Edits to a minibinder against a universal stress family protein

The surface covered by the binder combined an exposed strand near the target's C-terminus, the face of a neighboring helix and the N-terminal tail. The target was a universal stress family protein from Veillonellaceae, possibly a single domain of it, and the binder was a 67-residue miniprotein.

Target sequence: MLTFKKILVPFDGSEHAKRALAKAVSLAQCCDGAKLYIITVDEDVSALSMNNLERAYINEQMQAIHFRPADKTLDEAKAAVPEGIEAEYIAKTGDPGMLIENTADQIGADLVVMGSRGLGALTGMLLGSVSNYLLTHVEAPVFIVK

Starting binder sequence: MSEIEKLLVALAKDSDPDEVIVFARKKSGEIRALELSIKEIEEALKDPEKFEKYAEEVEKGFEEILQ

Here is the predicted structure of the unmutated complex.
């Protein structure tokens, strides 16, 4: 009855996302053969409200040091996933809702486990924009961790 | 223990009692959802008969969502 094999976990490093990842780990331990797919999505730096010179400088510095915010976020997720849990880590840049939806379709996810809000969510809101988008667009069931 | 009982124990393990989890799905334009309170799971766990009955009710909710 409860057999989830491909669990997609959006992760942005927020407290809500950390609680969601912990629940996804617990679910994977309950489900024989479950695999976690942990996805982080950074917004494009070029979408920041900056002039072109500032944007070019930031992009050059990030490339020169080989630093990606998604890489640091995924390192946090890796630390939270215990030995013995099969996991794959995915980093993307762009629109979080659409990219997470597309990834769910590509892997054939049968469950999405996510926080109710992310890093940009305002206090007091029931659902953030990404969680609301996914609930209304994916066919897979969702665990929303508040 | 049943599969649902194992899942409920797993969800409550090392959790803040104030945490709430919503299990939800949209299918054919309709959203069906079940709210799970960690506090309620922990209270049910104090009495094996109460927990078994609670788990049966949760299982029915999960089945309605997964249909």
């Amino acid at each position: 009855m409860l057999t989830f094999k491909k669990i997609l976990v959006p992760f942005d490093g927020s407290e809500h996302a950390k609680r969601a990842l912990a629940k996804a780990v617990s679910l994977a331990q309950c489900c024989d053969g479950a695999k976690l797919y942990i996805i982080t999505v950074d917004e494009d730096v070029s979408a920041l409200s900056m002039n072109n010179l500032e944007r070019a400088y930031i992009n050059e510095q990030m490339q020169a040091i080989h630093f990606r915010p998604a890489d640091k976020t995924l390192d946090e997720a890796k630390a939270a996933v215990p030995e013995g849990i099969e996991a794959e880590y995915i980093a993307k840049t762009g629109d979080p809702g659409m990219l997470i939806e597309n990834t769910a379709d590509q892997i054939g996810a049968d469950l999405v486990v996510m926080g109710s809000r992310g890093l940009g969510a305002l206090t007091g809101m029931l659902l953030g924009s990404v969680s609301n988008y996914l609930l209304t667009h994916v066919e897979a069931p969702v665990f929303i961790v508040k | 223990m049943s599969e649902i009982e194992k899942l409920l124990v797993a969800l409550a393990k090392d959790s803040d009692p104030d945490e709430v989890i919503v299990f939800a799905r949209k299918k054919s334009g309709e959203i069906r959802a079940l709210e799970l309170s960690i506090k309620e799971i922990e209270e049910a766990l104090k009495d094996p008969e109460k927990f078994e009955k609670y788990a049966e009710e949760v299982e029915k909710g999960f089945e309605e969502i997964l249909q």

In the starting model, the binder's first strand paired with that exposed strand, with backbone hydrogen bonds from binder V20, V22 and A24 to target K146, I144 and V142, respectively. The binder's first helix lay against the target helix carrying K23, S26 and L27, and its third helix reached the target's tail. All structures and outcomes here were computed, and none was confirmed by experiment. Each mutant carried one edit to the parent sequence, meaning the best design up to that point.

1. The edit E3->M was made in the binder's first helix, where the glutamate only grazed target M1 and L2. Predicted binding to the target was about unchanged, and the parent sequence was kept. The methionine rested against target L2 and C30, and binder E19 gained a salt bridge to target R19, but binder L7 lost its contact with target L2. The new nonpolar contact may simply have replaced an existing one.

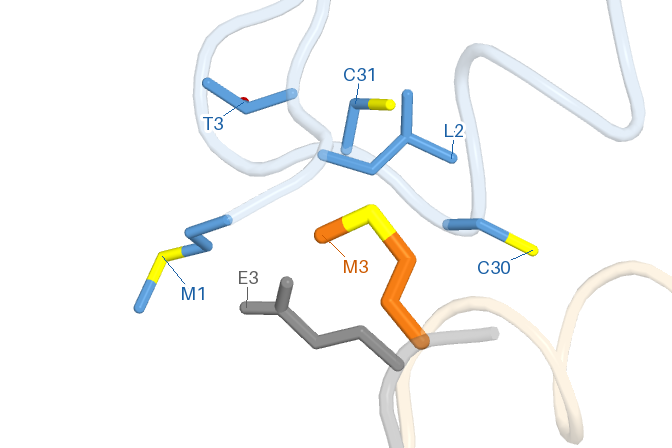
Close-up of E3->M, with the old side chain in gray, the new one in orange, and target M1, L2, T3, C30 and C31 in blue. Here and below, any dashes link polar atoms that lie close in one sampled model; the text goes by what most predictions agree on, which may be fewer bonds.

2. L7->W put a large aromatic ring in the first helix, replacing a leucine that touched target L2 and L27. In the prediction this seemed not to matter for binding, and the edit was set aside. The tryptophan left target L2 and spread over S26, L27, C30 and F143, while binder F23 picked up target L111. This largely nonpolar patch apparently had room for a bigger side chain but did not reward the extra bulk.

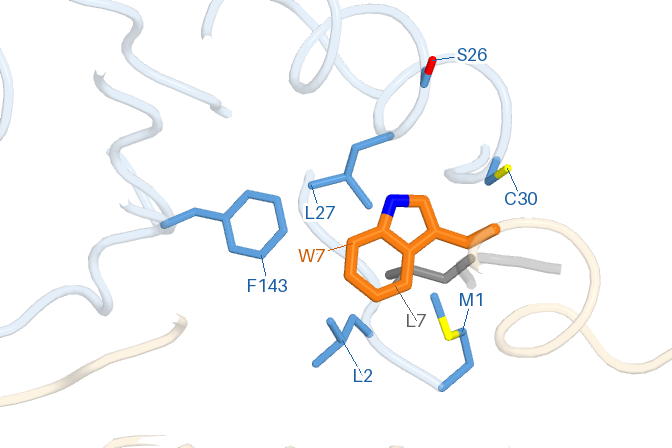
Close-up of L7->W with target M1, L2, S26, L27, C30 and F143.

3. I21->L moved the branch point of a side chain in the binder's first strand, where isoleucine lay against target K23 and F143. The mutant was predicted to bind about as well as the parent sequence, which stayed in place. Leucine kept both contacts and added target V145, and binder L11 shifted from target K23 to F143. Either isomer seemed able to supply the nonpolar surface needed here.

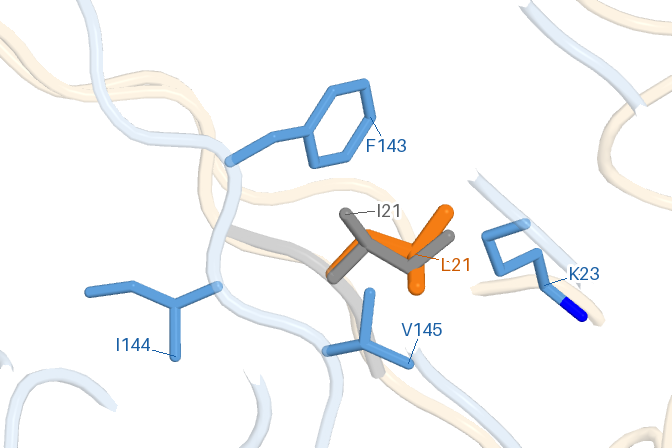
Close-up of I21->L with target K23, F143, I144 and V145.

4. E19->D shortened an acidic residue in the loop before the binder's first strand. The glutamate had leaned on target R19 and formed a salt bridge with target K23. The mutant's affinity was estimated to be close to that of the parent sequence, and the edit was not retained. Aspartate only brushed target R19 and no longer bridged to K23, which suggested that this salt bridge was dispensable, at least while a small acid remained beside the basic pair.

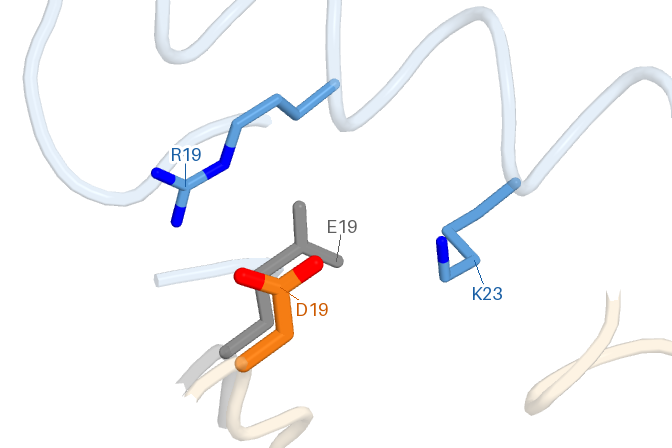
Close-up of E19->D with target R19 and K23.

5. L7->Q placed a polar amide where the binder's leucine met target L2 and L27. Predicted binding fell sharply, and the edit was discarded. The model could not place this mutant on the target with confidence, so no new contacts could be read. Since tryptophan had been tolerated, the likely problem was polarity: an amide is costly to bury among leucines that offer it no side-chain hydrogen bonds.

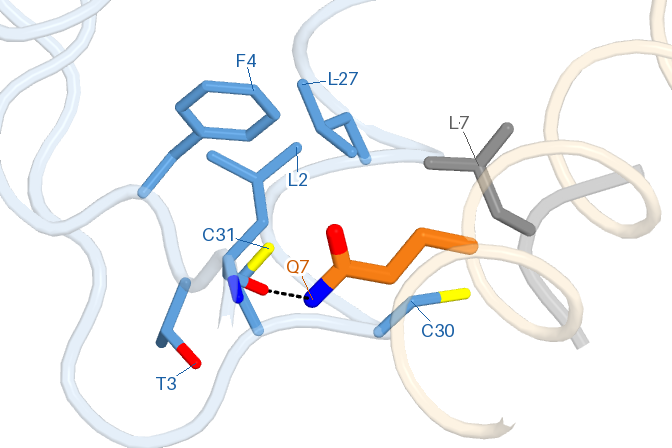
Close-up of L7->Q with target L2, T3, F4, L27, C30 and C31.

6. L11->P changed a residue of the binder's first helix that rested on target K23. The edit seemed to hurt modelled binding badly and was dropped. No reliable binding arrangement emerged. Proline lacks the backbone NH needed for helical hydrogen bonding, so it probably distorted the helix as well as removing the leucine's nonpolar surface.

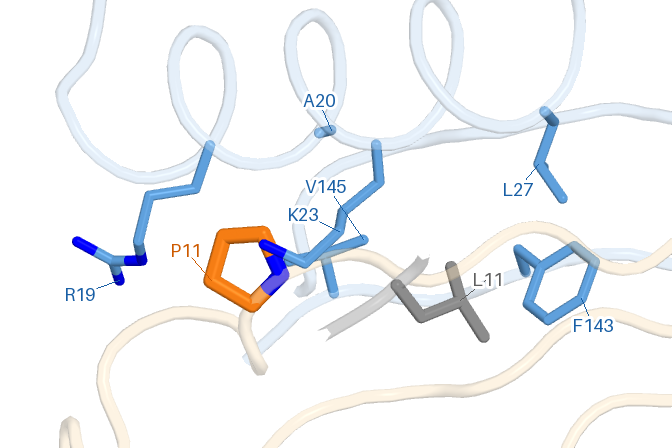
Close-up of L11->P, with the mutant laid onto the earlier design's pose, showing target R19, A20, K23, L27, F143 and V145.

7. R25->T was made in the binder's first strand, where arginine hydrogen-bonded to the backbone of target E139 and lay against P141. The mutant was a weaker predicted binder than the parent sequence and was not kept. Threonine still touched target P141 but lost the hydrogen bond, presumably for lack of reach. Binder L7, L11 and F23 also lost contacts with target L2, K23 and F4, respectively. New contacts elsewhere, including a salt bridge from binder E35 to target K146, apparently did not compensate.

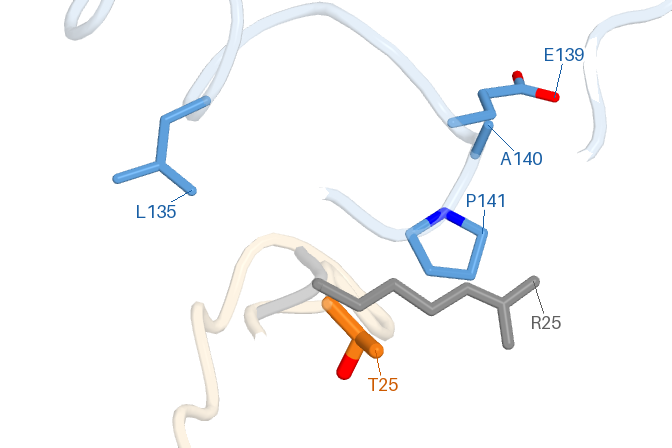
Close-up of R25->T with target L135, E139, A140 and P141.

8. E19->W exchanged the binder's loop glutamate, which met target R19 and K23, for a bulky uncharged ring. The estimated affinity was far below that of the parent sequence, and the edit was rejected. The binder shifted, and W19 lay against target K146 and took over the backbone hydrogen bond that binder V20 had made to it. Binder S15 lost its hydrogen bond to target K23. Because aspartate had managed without the salt bridge, the likelier cause was tryptophan's bulk or lack of charge disturbing this end of the strand pairing.

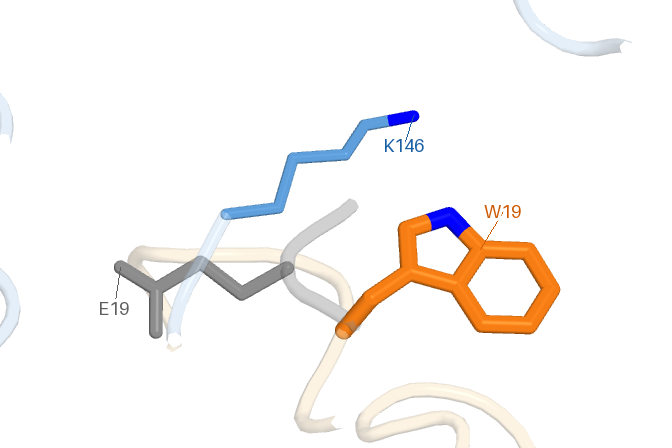
Close-up of E19->W, with the old binder laid onto the new pose, showing target K146.

9. V22->Y enlarged a residue in the binder's first strand whose hold on the target was a backbone hydrogen bond to I144. Predicted binding improved, and this mutant became the parent sequence. Tyrosine preserved the hydrogen bond and extended onto target M125 and K146, although binder L11 lost its contact with target K23. Aromatic rings sit well against methionine and the aliphatic part of lysine, so the gain probably came from covering surface that valine could not reach.

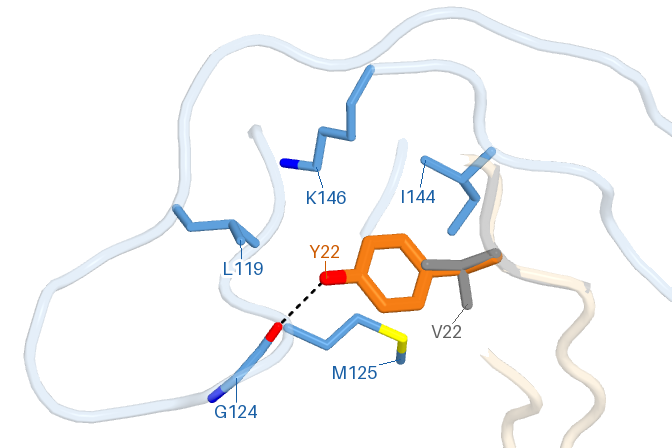
Close-up of V22->Y with target L119, G124, M125, I144 and K146.

10. P17->A altered the loop between the binder's first helix and first strand, at a proline with no steady target contact. The edit appeared very harmful to predicted binding and was not carried forward. The binder moved, leaving alanine in only glancing contact with target R19, K23, V145 and K146. Binder D16 met target R19 in place of binder E19, and binder L7 and L11 both came off target L27. Proline's rigid backbone may have held the loop in a shape that let helix and strand engage together.

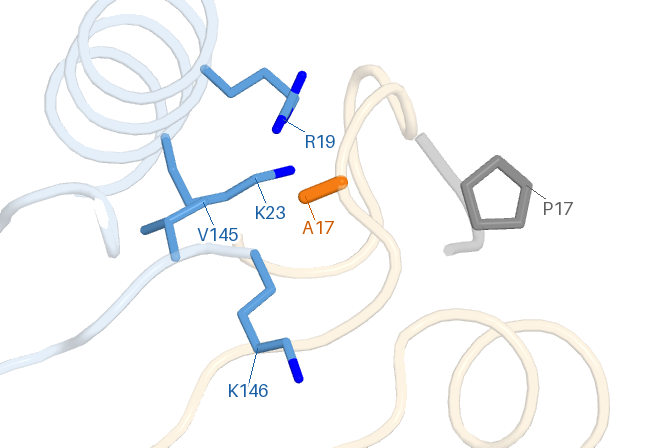
Close-up of P17->A, with the old binder laid onto the new pose, showing target R19, K23, V145 and K146.

11. F62->M replaced a ring in the binder's third helix that touched target L2 and F143. The mutant was computed to be about as effective a binder as the parent sequence, which was retained. Methionine kept target L2 but not F143, and binder E19 and A24 lost close contact with target R19 and L135, respectively. A flexible nonpolar side chain seemed sufficient, without the aromatic contact.

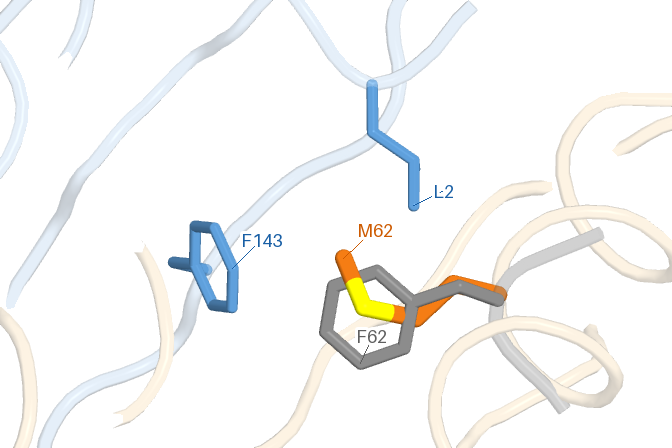
Close-up of F62->M with target L2 and F143.

12. L7->I swapped the first-helix leucine, still touching target L2 and L27, for its beta-branched isomer. The estimated affinity was higher than that of the parent sequence, so this mutant, carrying both I7 and Y22, took its place. Isoleucine touched the same target residues, and the differences lay elsewhere. Binder A10 reached target L27, binder L11 regained target K23, and binder E19 formed a salt bridge with target R19. The new shape may have seated the helix better, though that salt bridge had also appeared in mutants with no predicted gain.

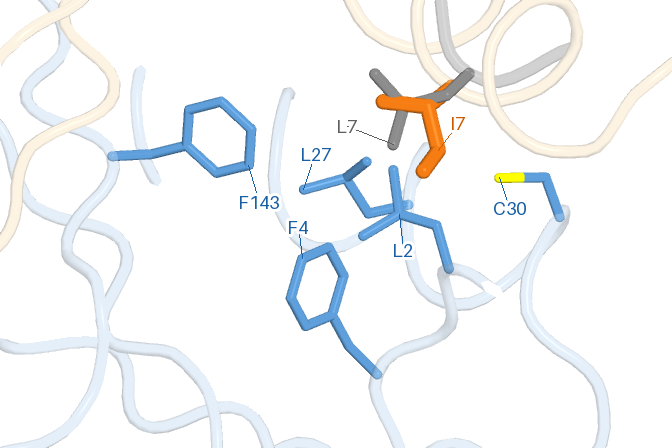
Close-up of L7->I with target L2, F4, L27, C30 and F143.

13. P17->A was applied to the new parent sequence, in which the loop proline still made no lasting contact with the target. Predicted binding was greatly reduced, and proline was kept. The binder shifted again, with alanine skimming the same target residues as before. Binder I7 lost target L27, and binder L11 lost target K23 and F143. A similar displacement in both backgrounds supported the idea that the proline shaped the loop.

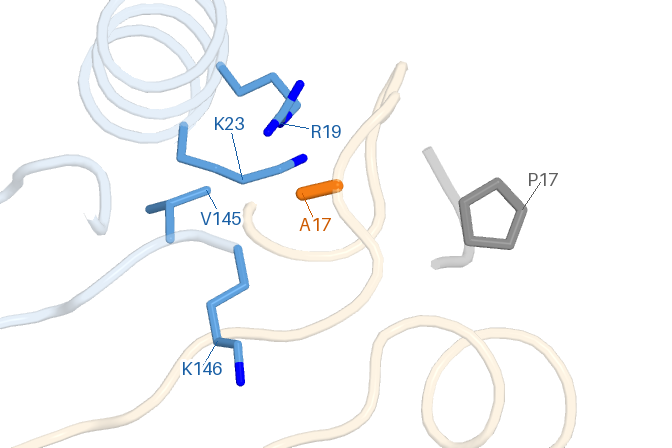
Close-up of P17->A in the I7 background, with the old binder laid onto the new pose, showing target R19, K23, V145 and K146.

14. E3->F introduced a ring near the start of the binder's first helix, where glutamate lightly touched target M1, L2 and C30. This seemed to make little difference to computed binding, and the parent sequence stood. Phenylalanine contacted target L2, T3, F4 and C31, and binder L66 gained target L2, but binder I7 and F62 both lost it. As with methionine, the new side chain appeared to compete with its neighbors for the target's tail.

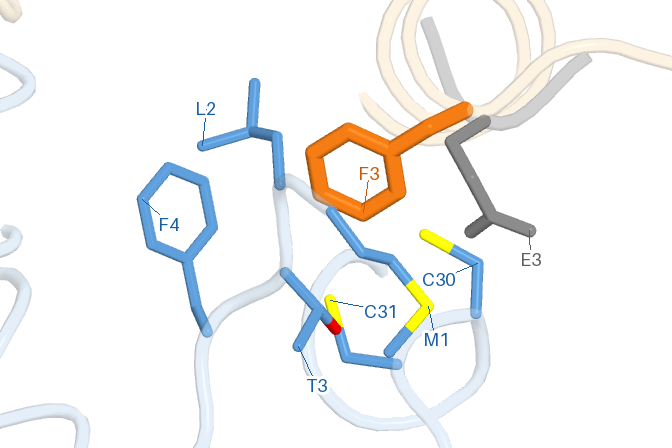
Close-up of E3->F with target M1, L2, T3, F4, C30 and C31.

15. F62->N put a short polar side chain in the third helix, in place of the ring that met target L2 and F143. The mutant was a much weaker predicted binder than the parent sequence and was discarded. Its position on the target was too uncertain to interpret. Given that methionine had been tolerated, the site probably needed nonpolar bulk, whether to cover the target or to support the binder's own fold.

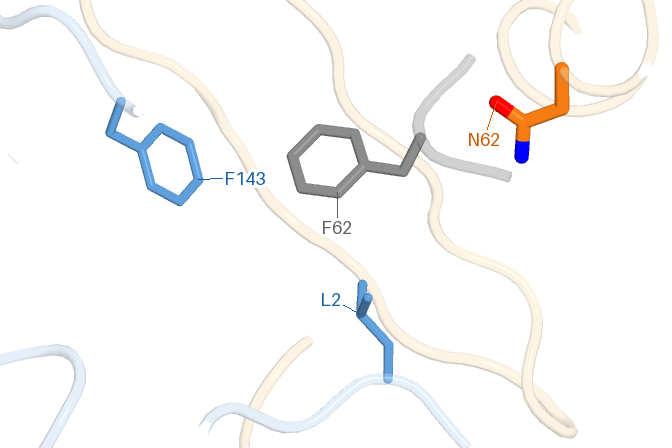
Close-up of F62->N, with the mutant laid onto the earlier design's pose, showing target L2 and F143.

16. K6->V replaced a lysine in the binder's first helix that lay against target C30. The estimated affinity dropped far below that of the parent sequence, and the edit was not kept. The prediction gave no dependable placement for the binder. Valine is shorter, uncharged and less suited to a helix, but the lysine's modest contact did not explain so large a loss.

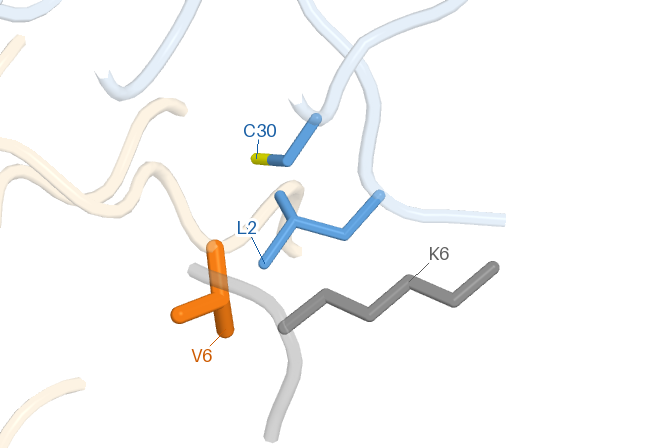
Close-up of K6->V, with the mutant laid onto the earlier design's pose, showing target L2 and C30.

17. K6->R exchanged the same lysine beside target C30 for another long, positive residue. Modelled binding was much reduced, and lysine was retained. Again the binder could not be confidently placed. Arginine preserved charge and suits helices, so neither property alone accounted for both results at this position. Something particular to lysine's slender shape may have mattered, but the contacts left the cause unresolved.

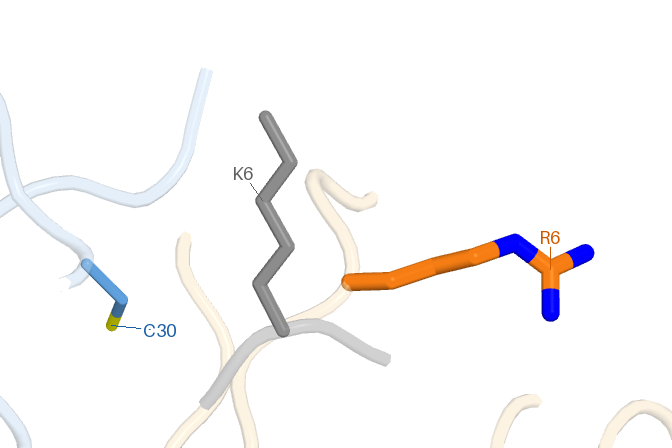
Close-up of K6->R, with the mutant laid onto the earlier design's pose, showing target C30.

The best design overall was mutant 12, which combined V22->Y and L7->I. It was predicted to bind far better than the starting design, with a confidently modelled interface.

Final binder sequence: MSEIEKILVALAKDSDPDEVIYFARKKSGEIRALELSIKEIEEALKDPEKFEKYAEEVEKGFEEILQ

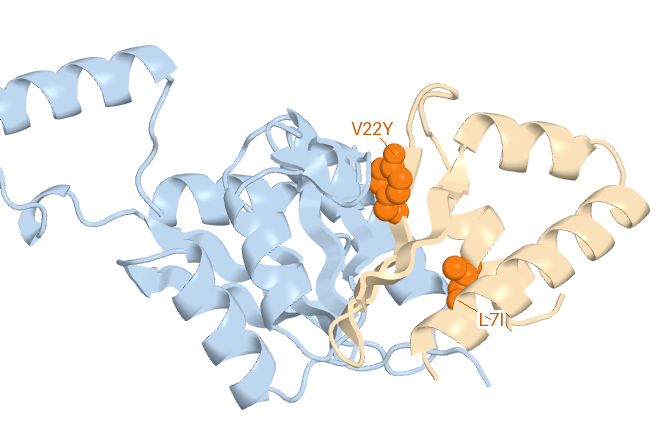
The whole final complex, with the target in pale blue, the binder in pale orange and the side chains that differ from the start as orange spheres.

Against this target, the predictions favored a binder strand paired with target V142, I144 and K146 and flanked by nonpolar side chains. On that strand they favored isoleucine or leucine at binder position 21, tyrosine at 22 to reach target M125 and K146, and arginine over threonine at 25 to reach the backbone of target E139. Binder F23 and A24, never varied, covered target F4, L135, P141 and F143. Around target L2, L27 and F143, the predictions favored hydrophobic residues at binder positions 7 and 62, with isoleucine best at 7 and either phenylalanine or methionine at 62. They also favored keeping binder K6, L11 and P17, with an acid at 19 facing target R19 and K23. Larger nonpolar residues at binder position 3 brought no predicted benefit. The changes they argued against most strongly were polar amides at binder positions 7 or 62, proline at 11, tryptophan at 19, alanine at 17, and valine or even arginine at 6.